Shaping a minibinder against a phage tail assembly chaperone

The site on this tail assembly chaperone, from an unclassified member of the Caudoviricetes, posed a mixed chemical problem. Aromatic rings and prolines offered greasy surface, but among them lay exposed backbone and charges of both signs. A binder had to cover the first without stranding the polar groups. Every structure and binding outcome here came from computation, and none was measured.

The target, possibly one domain of the protein: MTGSKGKTDMKFYLTFGVQYPSVPHPTWAGADKDGWVAIEARDYDAARELAVAHFKTHWSMLYPAEHFPEEYNKRRFYPKGQLALLTAEGMEVKP

The starting binder, of 85 residues: GPPRISPAARARLRVLVRELRRERARLTSASRGVLENAMRVYPGLDEPGDDADAGREPDPDSEENRPAVIAIDLLRRMLRAARRR

A model of the two together, with the target as the first chain:
């Protein structure tokens, strides 16, 4: 119940652009090719489980933060930035 | 239908997937997951093929190529990291 802590979690970036570059996302109006959903989880497998639980197969790529520098690639490639935060607690949509 | 990308982008992705598969033992679990997912969203990258266009620069201004240009950049970062291990 209290065995998992967010302080040791890793950050991942879930994107939609390969499958939904100009087609509306089938289940979430907030999905956008120009942004990403941040996922916090203890490892890649846990992050993927959250992506599948929330979006099923309706997502494109899932990148660990060490291969996706925030300052360069996120601003250049994803001008809308963070669309939501997804954790084991659920999804918090950016207002 | 399959994602629309230029022959140059497809060839670069195929080369990167091949090189990353050769370095698989040096990849982290996360990097292996990214590699597997790239093959899911771009079918056929793990099959033998002609890489003649791999030296050509994909058009970075083409909307069709933009997701592929991003993936190419990130797969290159993964490959560089694997080779440093």
């Amino acid at each position: 119940m209290t065995g998992s802590k967010g302080k040791t979690d890793m950050k991942f970036y879930l994107t939609f652009g390969v499958q939904y570059p100009s087609v509306p996302h089938p289940t979430w109006a907030g999905a956008d090719k120009d942004g990403w959903v941040a996922i916090e989880a203890r490892d890649y497998d846990a992050a993927r489980e959250l992506a599948v639980a929330h979006f099923k197969t309706h997502w494109s790529m899932l990148y660990p933060a060490e291969h996706f520098p925030e300052e360069y690639n996120k601003r250049r490639f994803y001008p809308k930035g963070q669309l939501a935060l997804l954790t084991a607690e659920g999804m918090e949509v950016k207002p | 239908g399959p994602p629309r990308i230029s022959p140059a982008a497809r060839a670069r992705l195929r080369v990167l997937v091949r090189e990353l598969r050769r370095e698989r033992a040096r990849l982290t679990s996360a990097s292996r997951g990214v590699l597997e997912n790239a093959m899911r969203v771009y079918p056929g990258l793990d099959e033998p093929g002609d890489d003649a266009d791999a030296g050509r620069e994909p058009d970075p201004d083409s909307e069709e190529n933009r997701p592929a240009v991003i993936a190419i950049d990130l797969l290159r970062r993964m490959l560089r990291a694997a080779r440093r291990r």

The binder made contact mainly through helix 2, which lay along the target's Y44 and its strand from S60 to P64, and helix 4, which reached the target's H67, F77 and Y78. Each variant was built on, and compared with, the best design so far: the incumbent. All substitutions were in the binder.

Variant 1. With N37A, E63K and R66T, the binder was predicted to bind far worse, and no reliable pose emerged. N37 had hydrogen-bonded to the target's S60 backbone, while R66 had paired with target D34 and bonded to the F77 backbone. Neither replacement could do the same, and K63 risked repelling target K33, but the blame could not be divided.

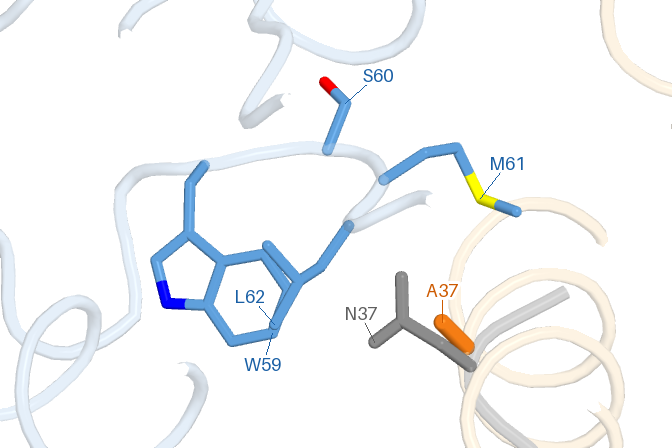
N37A overlaid on the earlier pose near target W59, S60 and L62, with the old side chain gray, the new one orange and target residues blue. Each close-up shows one of several predicted models, with close polar atoms joined by dashes; the text follows the consensus of the predictions, so the two can differ.

Variant 2. P3F and L74K made predicted binding much worse, leaving the placement uncertain. P3 had rested on the target's V18, and L74 against its Y63 and F68. A charge among those rings was a plausible cost, though the bulkier F3 may also have mattered.

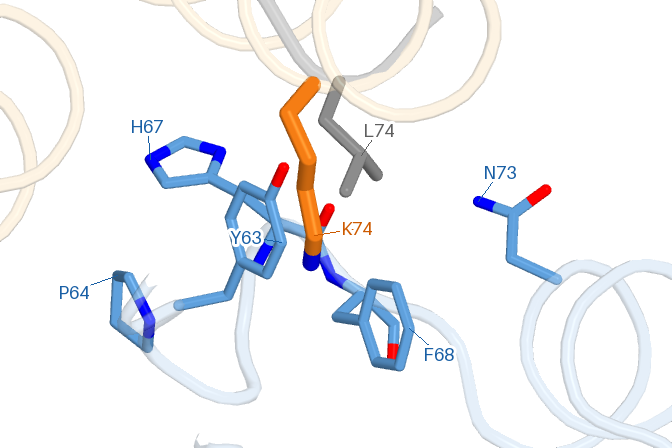
L74K overlaid on the earlier pose near target Y63, H67 and F68.

Variant 3. The pair S29H and N37I was also predicted to bind far worse, without a trustworthy pose. S29 had only grazed target D45. The likelier loss was N37's amide, since an isoleucine side chain cannot hydrogen-bond to the target's backbone.

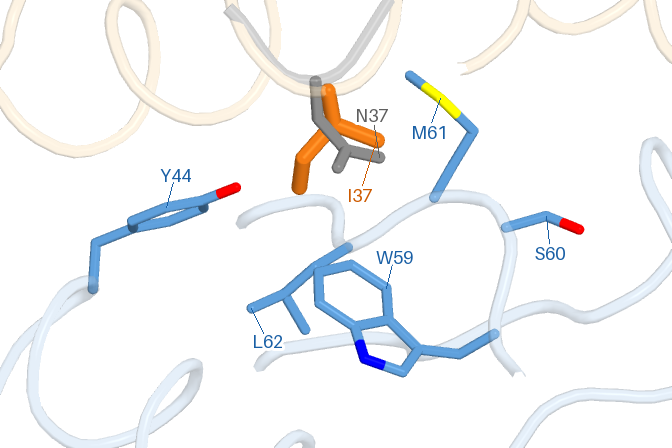
N37I overlaid on the earlier pose near target W59, S60 and M61.

Variant 4. R66L with M78L was predicted to bind worse. L78 touched target H67 as methionine had. L66 lay against target F77 but gave up arginine's salt bridge and backbone bond, and binder S31 lost its bond to H67. Greasy contact apparently did not repay the polar losses.

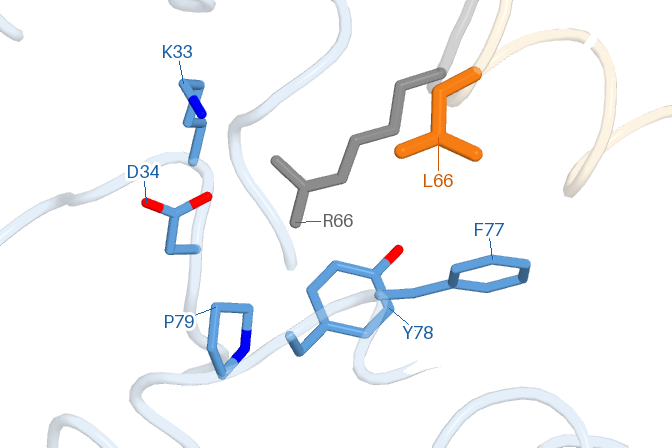
R66L near target K33, D34 and F77.

Variant 5. A38V and I70P were predicted to bind better, and became part of the incumbent. Valine sat against target M61, which alanine had scarcely reached, while proline met target P69 and F77. Binder P60 and D61 engaged target R76, the latter through a salt bridge, although A30, S31 and G33 lost contacts. A closer nonpolar fit from either substitution may have helped.

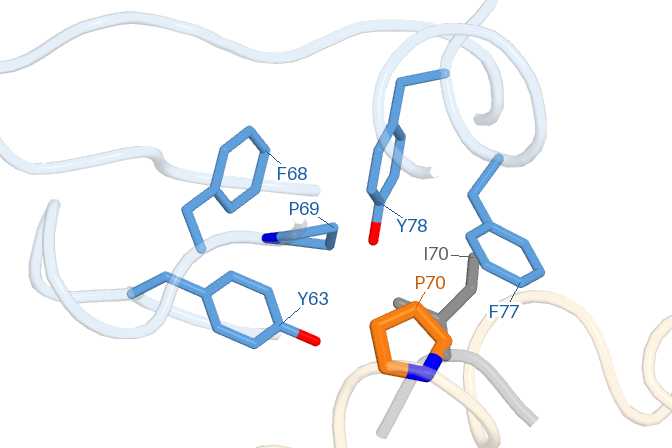
I70P near target P69, F77 and Y78.

Variant 6. Combining R40M, P60D and R66Y gave a design predicted to bind far worse. M40 dropped arginine's bonds to the target's T57 and W59 backbone, D60 left target R76, and Y66 only brushed target F77. The salt bridge to target D34 went too, so several losses coincided.

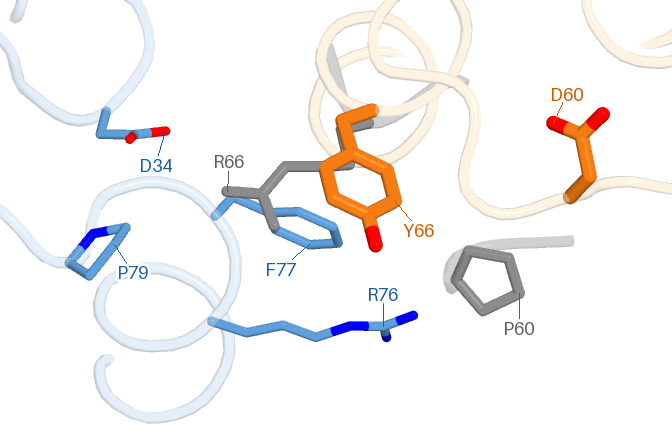
R66Y and P60D near target D34, R76 and F77.

Variant 7. E63D and R66A were predicted to bind worse. Aspartate kept the charge but seemed too short to preserve E63's salt bridge with target K33. Alanine touched target F77 without arginine's bonds to D34 and the backbone, suggesting that reach mattered here.

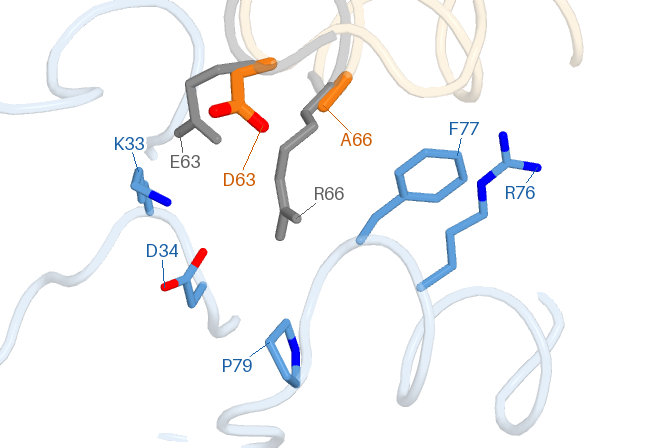
R66A and E63D near target K33, D34 and F77.

Variant 8. For N37W with L74T, the prediction was far worse binding and no dependable pose. Tryptophan replaced a small amide bonded to the target's S60 backbone and may have crowded that strand. Threonine put a hydroxyl where leucine had met target Y63 and H67. Either could have been responsible.

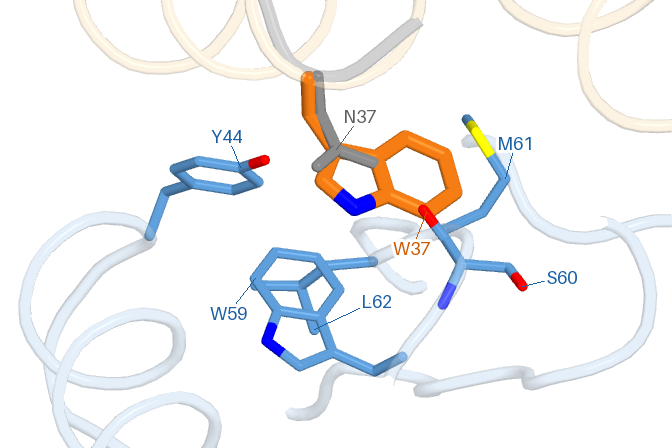
N37W overlaid on the earlier pose near target W59, S60 and L62.

Variant 9. R26A and V41I left predicted binding about the same, and were not kept. Position 26 had no lasting target contact either way. Isoleucine retained valine's contacts with target V18 and S60 and added M61, with no evident benefit.

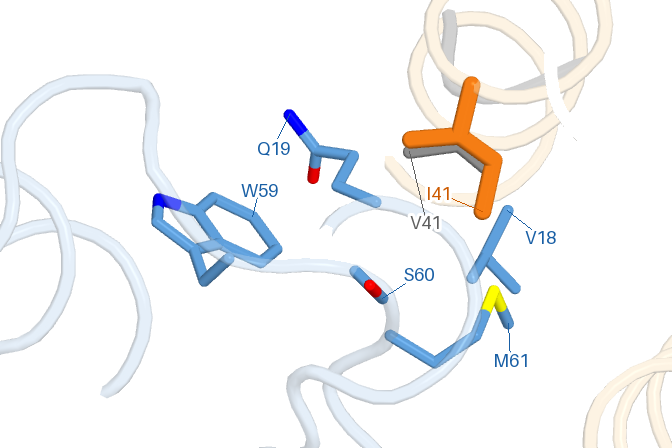
V41I near target V18, S60 and M61.

Variant 10. G33S and R66E were predicted to bind far worse. Serine made closer contact with target Y44, but glutamate hardly touched F77 and placed a negative charge where arginine had paired with target D34. Repulsion may explain why nearby binder P60, D61 and E63 also lost their hold on target R76 and K33.

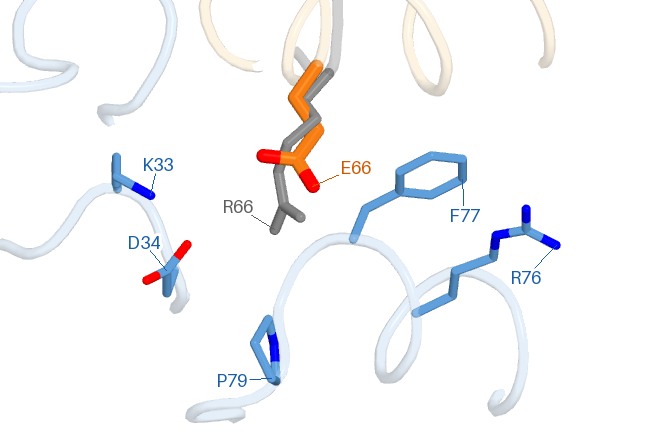
R66E near target K33, D34, R76 and F77.

Variant 11. G55E, V69P and L74A together were predicted to bind better, and all were carried forward. E55 made no lasting contact, binder P69 took over valine's contact with target F77, and alanine still met target Y63 and H67. Binder A30, S31 and G33 regained target P64, H67 and Y44, while P3, N37 and R40 each shed some contact. A smaller residue at 74 may have let helix 2 settle, though it was not tested alone.

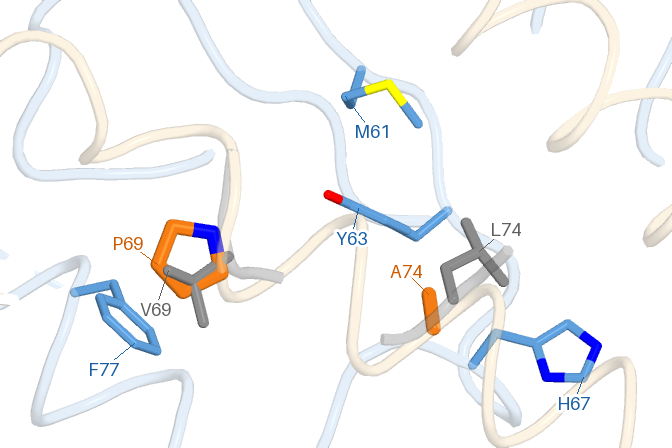
L74A and V69P near target Y63, H67 and F77.

Variant 12. With R40H, E63L and P70G, the design was predicted to bind worse. Histidine left the target's W59 and S60, leucine could not pair with target K33, and glycine lost most of proline's contact with target F77 and Y78. Binder R66 also lost its backbone bond. Renewed contacts with target V18 evidently did not compensate.

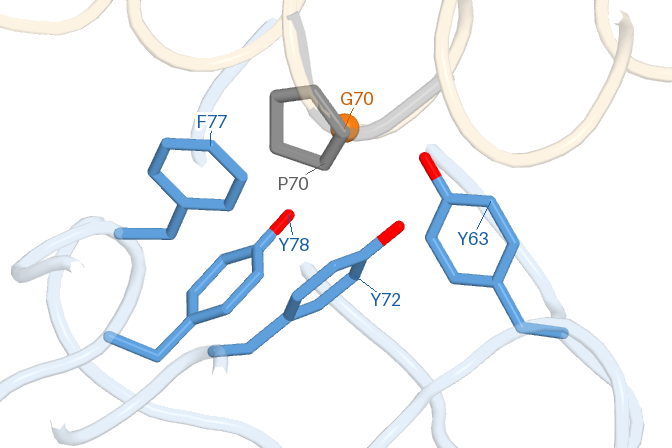
P70G near target Y63, F77 and Y78.

Variant 13. A30G and A74K were predicted to bind far worse, with no credible pose. Glycine removed the methyl group that had touched target Y44 and P64, and may have loosened helix 2. Lysine again brought charge toward target Y63, consistent with variant 2, though again with a companion substitution.

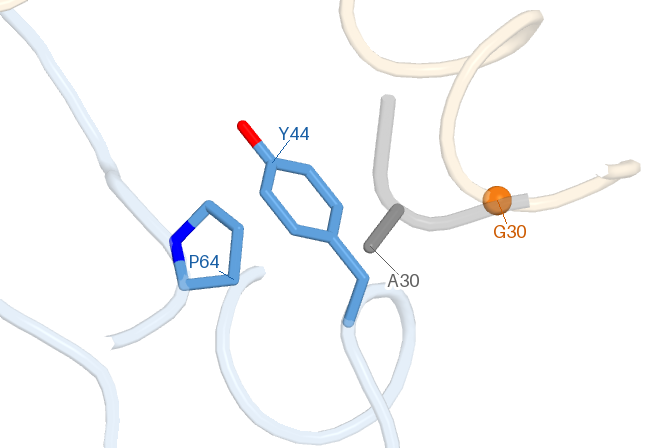
A30G overlaid on the earlier pose near target Y44 and P64.

Variant 14. A71L plus A74W made predicted binding far worse. Tryptophan spread over target L62, Y63, P64 and H67, and L71 reached M61, but the backbone bond from position 71 to target Y63 disappeared. Binder A30, S31 and G33 lost their contacts as well. The added bulk probably wedged the surfaces apart.

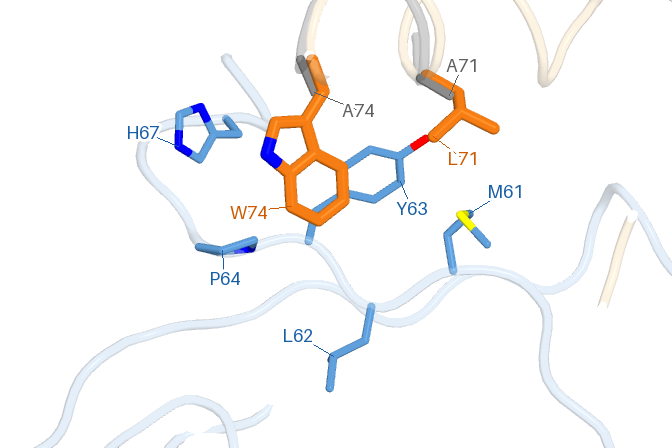
A74W and A71L near target M61, Y63, P64 and H67.

Variant 15. N37D and V38Q were predicted to bind worse. Aspartate gained a salt bridge with target R48 and kept a bond to the L62 backbone, but lost the one to S60, perhaps because it lacks asparagine's donor group. Glutamine still touched target M61, a less natural partner for a polar side chain.

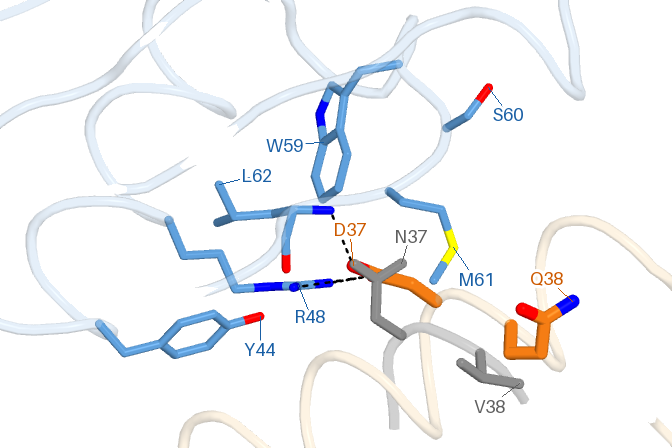
N37D and V38Q near target R48, S60, M61 and L62.

Variant 16. R66N with P70A was likewise predicted to bind worse. Alanine preserved proline's contacts with target F77 and Y78, whereas asparagine held nothing steadily, and binder E63 lost target K33. That pointed toward the loss of arginine, although binder N37 also slipped from target M61 and L62.

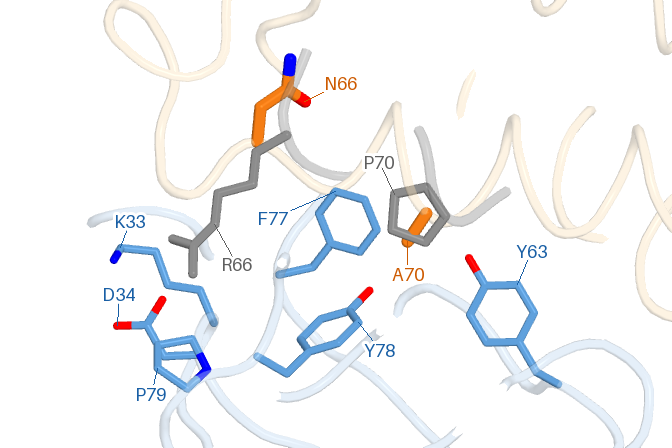
P70A and R66N near target D34, F77 and Y78.

Variant 17. R40T and P69F were predicted to bind better, and entered the incumbent. Threonine abandoned arginine's contacts with target W59 and S60, showing that these were dispensable. Phenylalanine replaced proline against target F77, plausibly a better match of ring to ring. Binder P3, V41 and Y42 returned to target V18. Neither substitution could be credited separately.

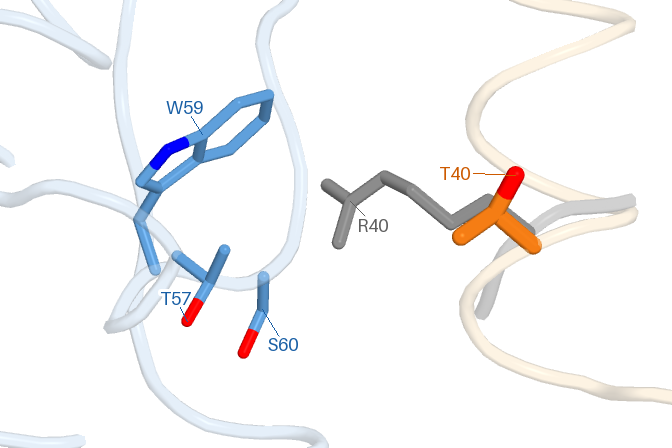
R40T near target T57, W59 and S60.

Variant 18. V34W and A71V were predicted to bind worse. Tryptophan added target Y63 to valine's contacts with Y44 and P64. V71 touched target M61 but lost the backbone bond to Y63, as leucine had, and binder P60 left target R76. Position 71 seemed to have little spare room.

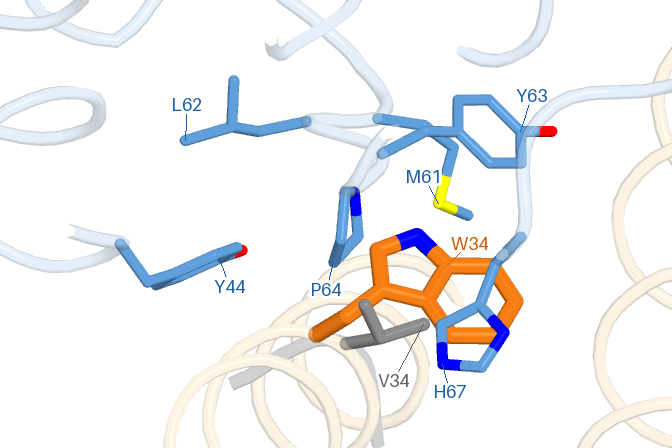
V34W near target Y44, Y63 and P64.

Variant 19. With N37D and P67E, predicted binding was worse. Glutamate kept proline's contacts with target G17 and V18 and added hydrogen bonds to G17 and Y78. Aspartate again gained target R48 while losing the S60 bond. That repeated loss was suggestive, but the contacts alone did not explain the decline.

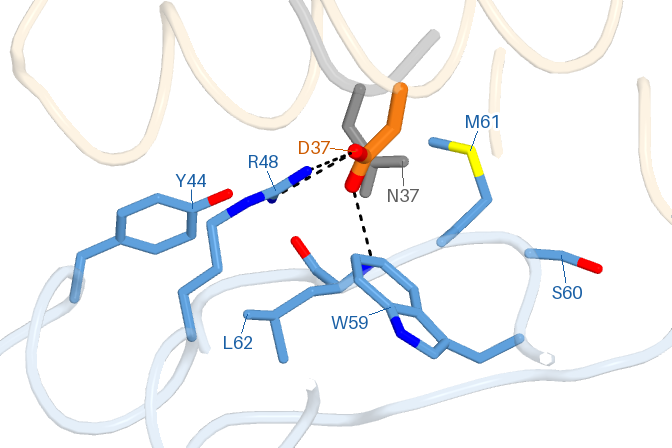
N37D near target R48, S60 and L62.

The best design was variant 17, carrying A38V, R40T, G55E, V69F, I70P and L74A relative to the start. It was predicted to bind far better than the starting binder, with a confidently modelled interface.

Its sequence: GPPRISPAARARLRVLVRELRRERARLTSASRGVLENVMTVYPGLDEPGDDADAEREPDPDSEENRPAFPAIDALRRMLRAARRR

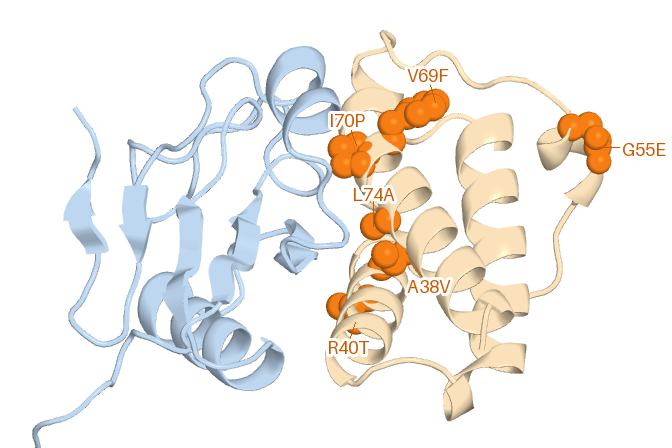
The final complex, with the target pale blue, the binder pale orange and side chains differing from the start as orange spheres.

Since substitutions always came in groups, the preferences remained inferences. On helix 2, the predictions favored asparagine at 37 for the target's S60 and L62 backbone, valine at 38 against target M61, and compact residues at 30, 33 and 34 beside target Y44 and P64. On helix 4, they favored phenylalanine at 69 and proline at 70 against target F77, and alanines at 71 and 74 beside target Y63.

Every variant that replaced binder R66 was predicted to bind worse. In the final model it lay against target F77 and bonded to its backbone, though the D34 salt bridge was absent. Binder D61 and E63 supplied acids for target R76 and K33, while P3, V41, Y42 and P67 covered target V18.

The predictions argued against extra bulk at 71, lysine or tryptophan at 74, shortening E63, and exchanging N37 or R66. They favored a close fit that preserved hydrogen bonds to the target's backbone over larger side chains that merely touched more of it.